The target is a MEKHLA domain-containing protein, and its partner here is a 71-residue minibinder. Every structure and every verdict on binding comes from computation, with nothing measured.

Target sequence: MSSLALIQLLLSSYRQLLGHDLVPATVDLIDAAAWLQHEAPFCVLAHDASTDPRFIFANDSAHRCFDYPDGQLLGLPSRLSAATPDQQEREQLLNAVREHGYACGYRGLRIAKTGRRFWIEDVTVWNLIDEMGVRHGQAATYRRWRDAPDSAATSVATLSQSQDSPQ

Starting binder: MKLEAERDRKENVYEIRVRFDDGRVHNFEYDLDGRLLGFDYGKNSLSDFSIEEFREALRKAKEKVEEILAQ

Structure prediction before any mutation:
Amino acid sequence: MSSLALIQLLLSSYRQLLGHDLVPATVDLIDAAAWLQHEAPFCVLAHDASTDPRFIFANDSAHRCFDYPDGQLLGLPSRLSAATPDQQEREQLLNAVREHGYACGYRGLRIAKTGRRFWIEDVTVWNLIDEMGVRHGQAATYRRWRDAPDSAATSVATLSQSQDSPQ
Amino acid sequence: MKLEAERDRKENVYEIRVRFDDGRVHNFEYDLDGRLLGFDYGKNSLSDFSIEEFREALRKAKEKVEEILAQ
């Protein structure tokens, strides 16, 4: 499938299932595709329908969010981006998507190429279904991400001590 | 188009709000290094904006946060 055909599938499946558009108003698919790939400040990823799904789409924001050079997310197994032990949460999400074709509002822990752990929040997941009813994979989009702080940052007042400052 | 900026010290982010003359809003959140962390449209949807309007809002928000970081 061409890159433009895949983006058209992303957009049409999203609108069909969610009832609103994934991109700003435009009359031109080429402009919408370029905007989604290169300009959208939110992240979009999609994987194929294989038994070990691999990424077939990721926009520039998704590459930056996962600390991958442009293009290098493509072909990677999607399971490698999820932090253990969220395997059960992923299965529950996939079951909900199987039943309804989409799911909204989920939160997941992810691992960047650098090993950085981060939360993706308010995530929408949807099936990529063409006009013949064939499922080509699954996509996700999210507009919020945060480092996953597990550090025990104390918020109570403590006595300050002098320390050398780095230059 | 009107910009408002705020530092959220609890989350250690800058929040930049871009308000259009008709009341539509883009909210952007940046970390203290100027990296975008998230955004929302208030009660609007993305298709309530043209691509050109979105580009202008994003450009202005980025300029504002860079201005703050240069101070």
């Amino acid at each position: 499938m061409s890159s433009l055909a895949l983006i058209q599938l992303l957009l049409s499946s999203y609108r069909q299932l969610l009832g609103h558009d994934l991109v700003p108003a435009t009359v031109d698919l080429i402009d919408a595709a370029a905007w989604l790939q290169h300009e959208a400040p939110f992240c979009v990823l999609a994987h194929d329908a294989s038994t070990d799904p691999r990424f077939i789409f990721a926009n520039d924001s998704a590459h930056r969010c996962f600390d991958y050079p442009d293009g290098q997310l493509l072909g990677l197994p999607s399971r490698l981006s999820a932090a253990t032990p969220d395997q059960q949460e992923r299965e529950q999400l996939l079951n909900a998507v199987r039943e309804h074709g989409y799911a909204c509002g989920y939160r997941g822990l992810r691992i960047a190429k650098t090993g950085r752990r981060f939360w993706i929040e308010d995530v929408t997941v949807w099936n990529l279904i063409d006009e013949m009813g064939v499922r080509h994979g699954q996509a996700a989009t999210y507009r919020r991400w945060r480092d996953a702080p597990d550090s025990a940052a104390t918020s109570v007042a403590t006595l300050s001590q002098s320390q050398d400052s780095p230059q | 188009m009107k910009l408002e900026a705020e530092r959220d010290r609890k989350e250690n982010v800058y929040e930049i709000r871009v308000r259009f003359d008709d009341g539509r809003v883009h909210n952007f959140e940046y970390d203290l290094d100027g990296r975008l962390l998230g955004f929302d449209y208030g009660k609007n949807s993305l298709s309530d904006f043209s691509i050109e309007e979105f580009r202008e809002a994003l450009r202005k928000a980025k300029e504002k946060v860079e201005e703050i970081l240069a101070q």

The site combines a largely nonpolar patch, formed by target V23, P24, W35, P41 and F42, with an exposed stretch of backbone from R143 to R146. The binder's fourth strand pairs with that stretch through L37 and F39, while its L36, L46, I51 and F54 cover the patch. Salt bridges join binder E29 to target R144 and R146, and binder R55 to target E39.

All swaps are in the binder. Each mutant is made from the working design, the best so far, which at first is the starting sequence.

## Mutant 1: L46F

Versus the working design, L46F is probably the weaker binder. The loop leucine rests against target V23, P24 and F42, and phenylalanine trades P24 for L22. The ring is still hydrophobic, so shape is the likely problem, and leucine stays.

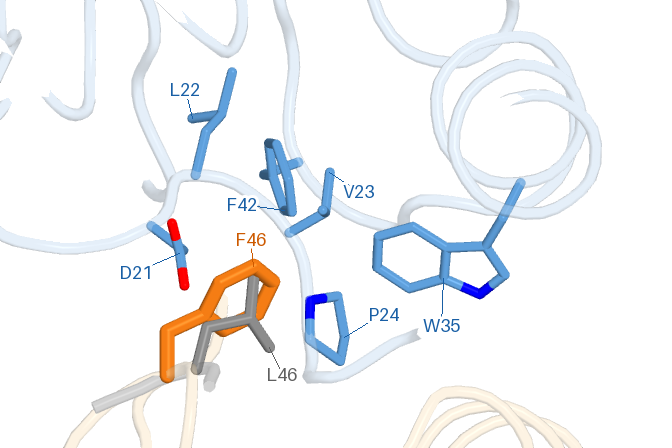
L46F near target V23, P24 and F42, with the old side chain gray, the new one orange and target residues blue. Only one of the repeated predictions is pictured each time, with dashes for its possible hydrogen bonds; the discussion ignores those that don't recur across predictions.

## Mutant 2: S47Y

Set against the working design, S47Y ranks far lower for predicted binding. The small loop serine lies against target D21. With tyrosine there is no reliable model of the complex, so I can only suspect that the loop accommodates the ring poorly.

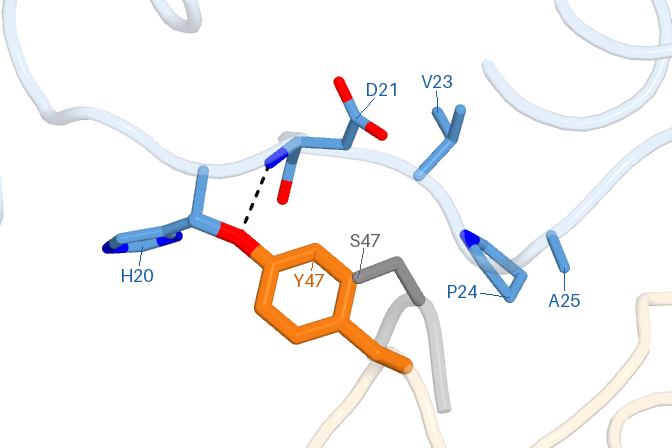
S47Y with target H20, D21 and V23 to A25.

## Mutant 3: S50M

According to the prediction, S50M binds far worse than the working design. Binder S50 only grazes target P24 and A25, yet the mutant cannot be placed with confidence. Contacts explain little here, though a serine just ahead of a helix often caps it, which methionine cannot do.

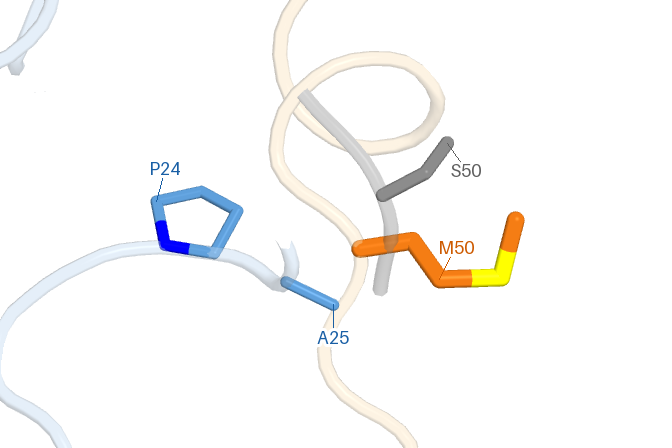
S50M laid onto the working design's pose, beside target P24 and A25.

## Mutant 4: L36K

L36K is probably a much weaker binder than the working design. This loop leucine touches target P41 and makes a backbone hydrogen bond to W145. The lysine mutant has no dependable pose, plausibly because it brings a charge to a nonpolar contact in an arginine-rich neighbourhood.

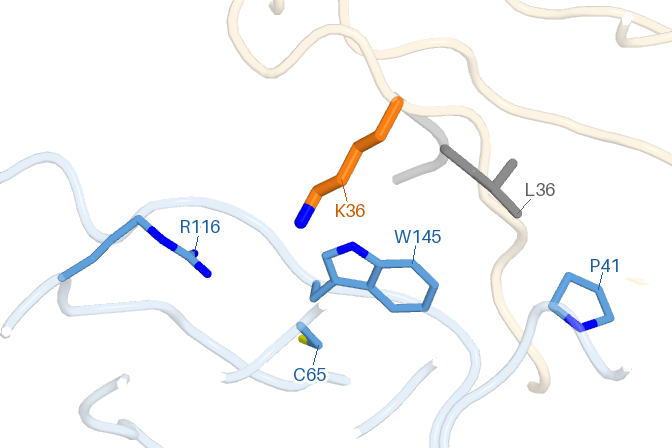
L36K superposed on the working design's pose, among target P41, C65, R116 and W145.

## Mutant 5: R35D

R35D ranks about level with the working design for predicted binding. Neither residue makes a lasting target contact from this loop, which may be why reversing the charge matters so little. Arginine is retained.

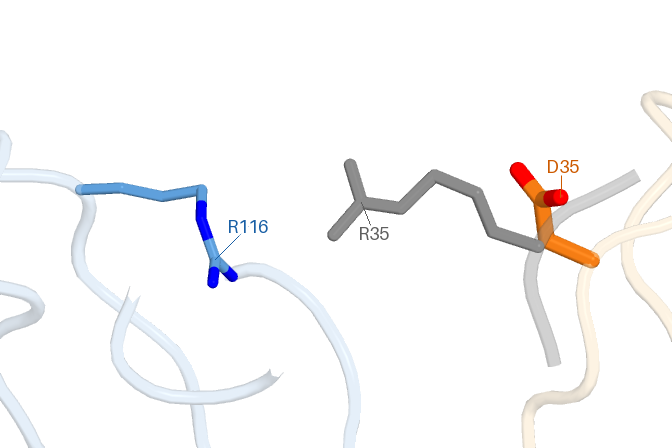
R35D beside target R116.

## Mutant 6: L46R and I51T

The prediction has L46R with I51T binding far worse than the working design. Binder L46 covers target V23, P24 and F42, while I51, on the helix, meets target P24, T26, D31 and W35. Making both polar leaves no convincing complex. Lost hydrophobic packing is a reasonable guess, but either swap could be responsible.

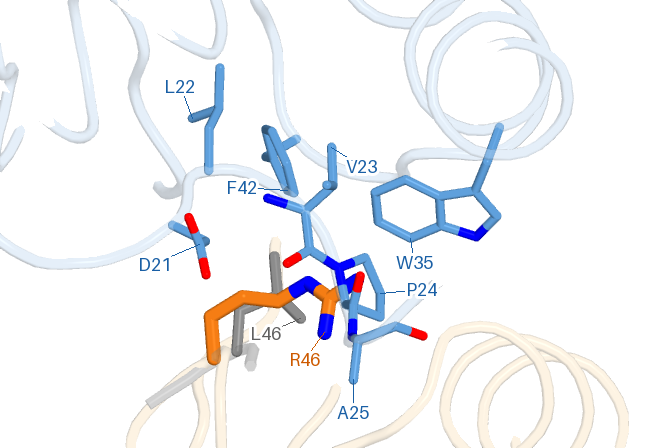
L46R overlaid on the working design's pose, near target V23, P24, W35 and F42.

## Mutant 7: I51V

Versus the working design, I51V is probably an equally good binder. Valine keeps target P24, T26 and W35, gives up D31 and gains a backbone hydrogen bond with A25, while binder F39 loses its bond to target R143. A smaller branched hydrophobe seems sufficient, but with no gain, isoleucine stays.

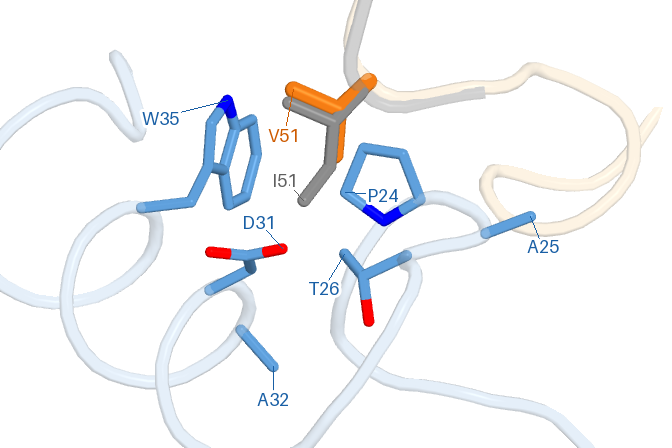
I51V among target P24, A25, T26, D31 and W35.

## Mutant 8: S47W

S47W ranks below the working design for predicted binding. Tryptophan leans on target H20 where serine met D21, and binder L46 picks up target L22. These contacts apparently do not make up for the serine. Size cannot be the whole explanation, since the smaller tyrosine fares worse.

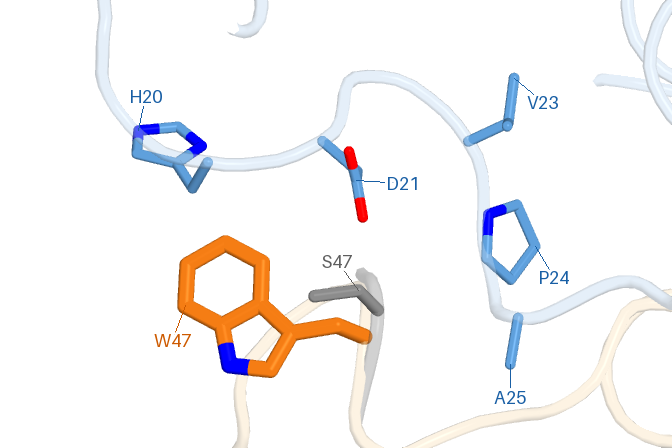
S47W with target H20, D21 and neighbouring residues.

## Mutant 9: S47Y and S50L

Together, S47Y and S50L are predicted to bind far worse than the working design. The two serines lie by target D21, P24 and A25, and their replacement leaves the binder's position uncertain. S47Y does comparable damage alone, so we learn little about S50L.

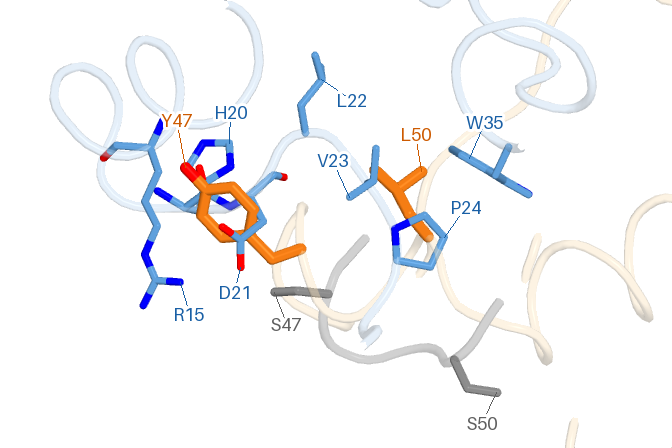
S47Y and S50L laid onto the working design's pose, near target H20 to P24.

## Mutant 10: L46Y

L46Y is probably a weaker binder than the working design. Tyrosine keeps target F42 and gains L22 but leaves V23 and P24, and binder I51 loses target T26. Both aromatics at position 46 give up target P24, suggesting that leucine fits this surface better.

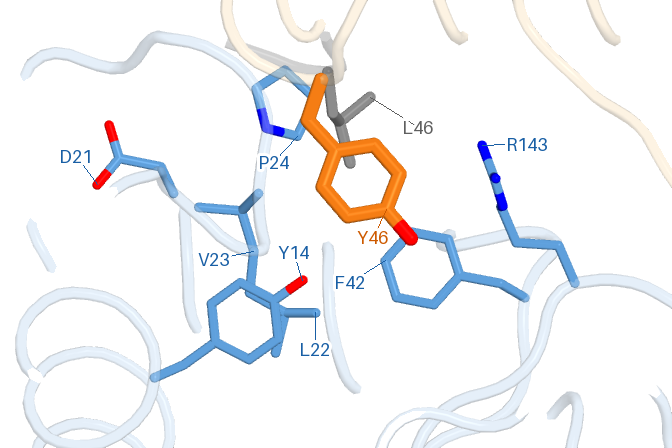
L46Y near target L22, V23, P24 and F42.

## Mutant 11: F54L

F54L ranks above the working design for predicted binding and takes its place. From the helix, leucine still reaches target P24 and W35, though no longer P41. Binder Y41 also loses its packing against target R143, and binder F49 its backbone bond with target A25. These losses do not explain a gain; perhaps the smaller side chain seats the helix more comfortably.

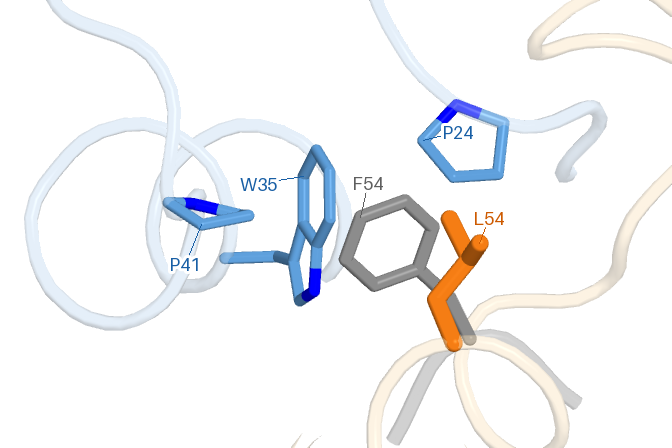
F54L with target P24, W35 and P41.

## Mutant 12: Y41D and S47L

According to the prediction, Y41D with S47L binds worse than the new working design. Both look attractive locally: aspartate turns a glancing loop contact with target R143 into a salt bridge, and leucine reaches target D21, V23 and P24 where serine now has no steady partner. But binder L46 loses target V23 and P24, and binder L36 loses target W145. The new leucine may displace its neighbour, though the swaps cannot be separated.

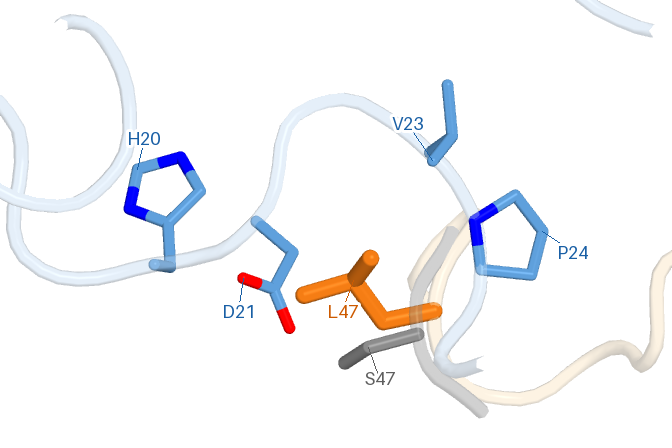
S47L beside target H20, D21, V23 and P24.

## Mutant 13: E29I and F49A

Versus the working design, E29I with F49A is probably the stronger binder, and both swaps go forward. On the third strand, isoleucine replaces salt bridges to target R144 and R146 with packing against R144, while binder E11 takes over the bridge to R146. In the loop, alanine bonds to the backbone of target A25, where phenylalanine only brushes P24.

Binder F28 and Y41 gain packing against target P41 and R143 respectively, while binder L36, L37 and F39 shed some contact with the target's R143 to R146 stretch. Neither swap can claim the credit alone.

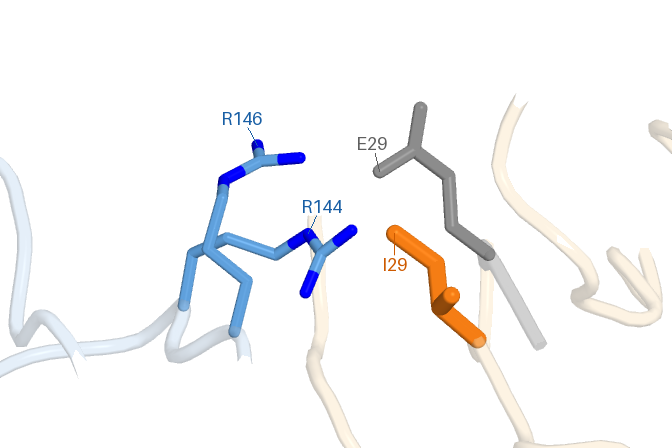
E29I with target R144 and R146.

## Mutant 14: E15H and L58Y

E15H with L58Y ranks higher for predicted binding and becomes the working design. Position 15, on the second strand, has no steady target contact either way. On the helix, leucine hardly reaches target E39 and P41, whereas tyrosine settles against P41, and binder L36 regains target W145. Better coverage of the proline is an appealing explanation, but E15H may contribute too.

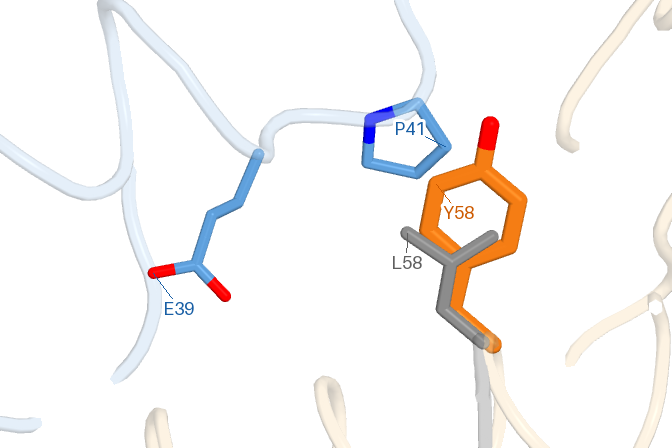
L58Y beside target E39 and P41.

## Mutant 15: H26N

H26N is predicted to bind better than the working design and is kept. Neither residue engages the target from this third-strand position, so the effect is presumably indirect. Binder S47 gains hydrogen bonds to target D21 and A25, binder A49 shifts its backbone bond from target A25 to T26, and binder I51 leaves target D31.

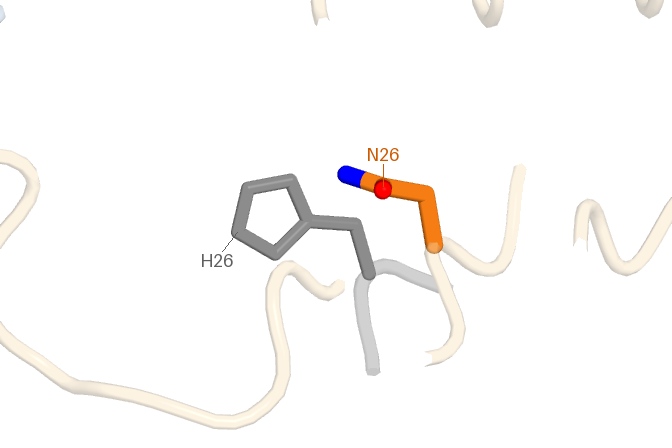
H26N, with no target residue close enough to draw.

## Mutant 16: L46Y and R55N

L46Y with R55N is probably a far weaker binder than the working design. The pair removes a leucine now touching target V23, P24, W35 and F42, along with the helix arginine that bridges to target E39, and no trustworthy pose emerges. L46Y alone is unfavourable in the starting design, and losing the charge may compound that.

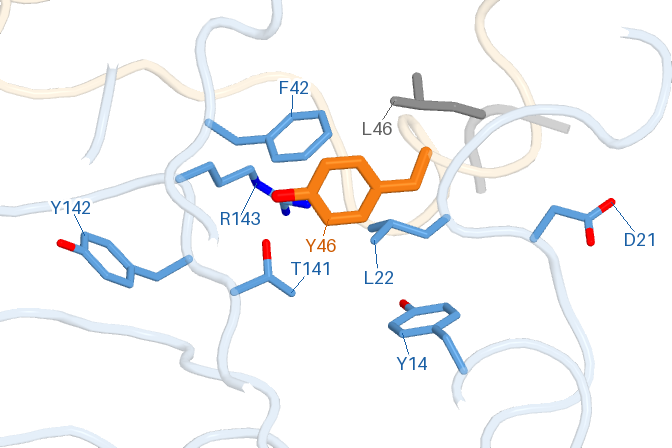
L46Y near target Y14, L22, F42 and R143.

## Mutant 17: L37P and R55K

Against the working design, L37P with R55K ranks far lower for predicted binding. Binder L37 makes backbone hydrogen bonds to target R144 and W145, and proline, lacking an amide hydrogen, suits such strand pairing poorly. Lysine at least preserves the charge facing target E39. I suspect the proline, but there is neither a reliable structure nor a single swap to confirm it.

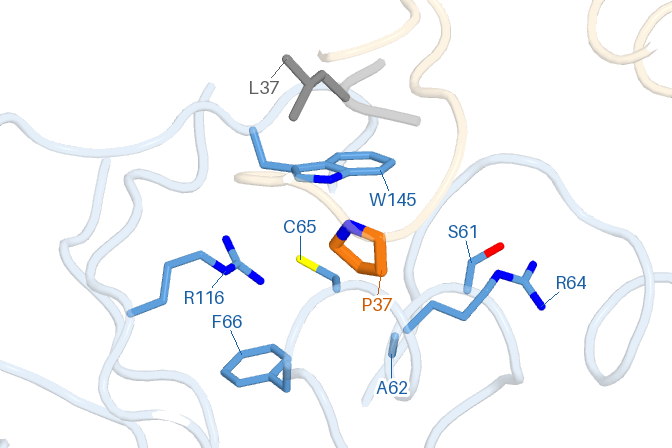
L37P superposed on the working design's pose, near target R64, C65, R116 and W145.

## Mutant 18: L37F and F39A

The prediction has L37F with F39A binding far worse than the working design. Both lie on the pairing strand, where binder L37 rests on target W145 and binder F39 on target P41 and F42. The mutant finds no clear docking position. Alanine may leave a hollow, the new ring may crowd the strand, or both.

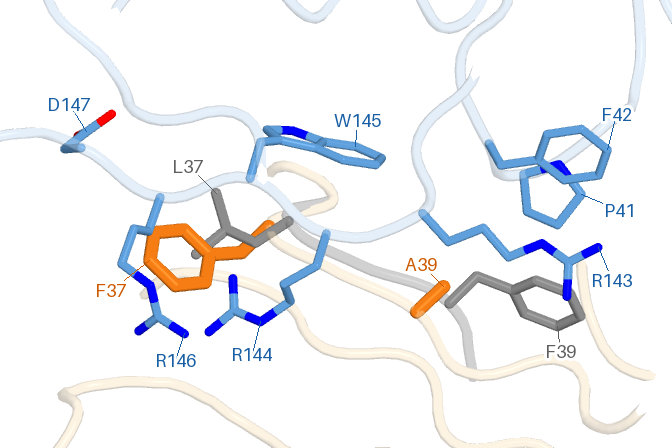
L37F and F39A overlaid on the working design's pose, with target P41, F42 and R143 to D147.

## Mutant 19: A49F

Versus the working design, A49F is probably the stronger binder, so the original phenylalanine returns. The backbone bond here moves from target T26 to A25, binder I51 recovers target D31, and binder S47 releases target D21 and A25. The ring makes no firm target contact and may instead shape the loop. This hints that E29I drives the gain in mutant 13, although the background has since changed.

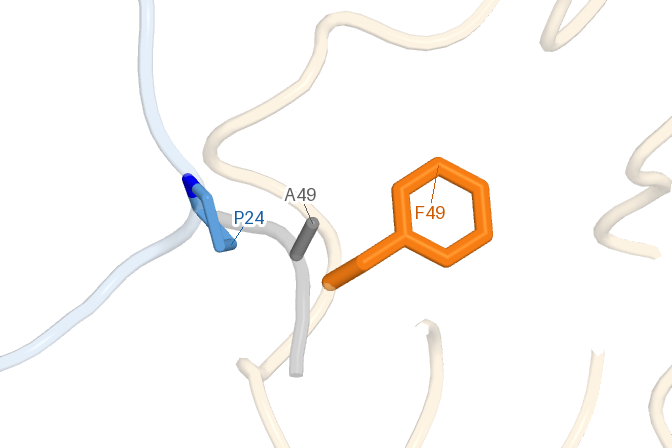
A49F beside target P24.

## What the target asks of a binder

The best design overall is mutant 19, which differs from the start by E15H, H26N, E29I, F54L and L58Y. It is predicted to bind far better than the starting binder, with a confidently modelled interface.

Final binder: MKLEAERDRKENVYHIRVRFDDGRVNNFIYDLDGRLLGFDYGKNSLSDFSIEELREAYRKAKEKVEEILAQ

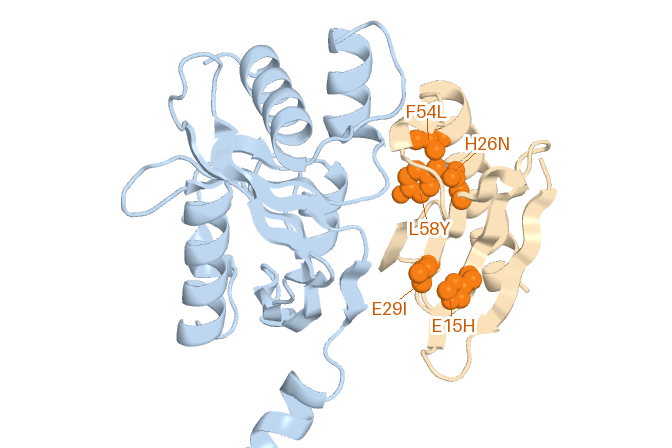
The final complex, with the target pale blue, the binder pale orange and side chains that differ from the start as orange spheres.

The predictions favor a binder strand paired with target R143 to W145, with leucines at binder positions 36 and 37 and phenylalanine at 39 covering target P41, F42 and W145. Around target V23, P24 and W35 they favor aliphatic side chains: leucine at binder 46 and 54, and isoleucine or valine at 51. At the edges, the best model sets binder Y58 against target P41 and binder I29 against target R144, with salt bridges that include binder R55 to target E39, though none of these is tested alone. Binder N26 and F49 are also preferred, apparently for indirect reasons.

The predictions disfavor lysine at binder 36, aromatics at 46, and bulky replacements for the serines at 47 and 50. Proline at 37, alanine at 39 and loss of the charge at 55 also look risky, on the evidence of paired swaps only.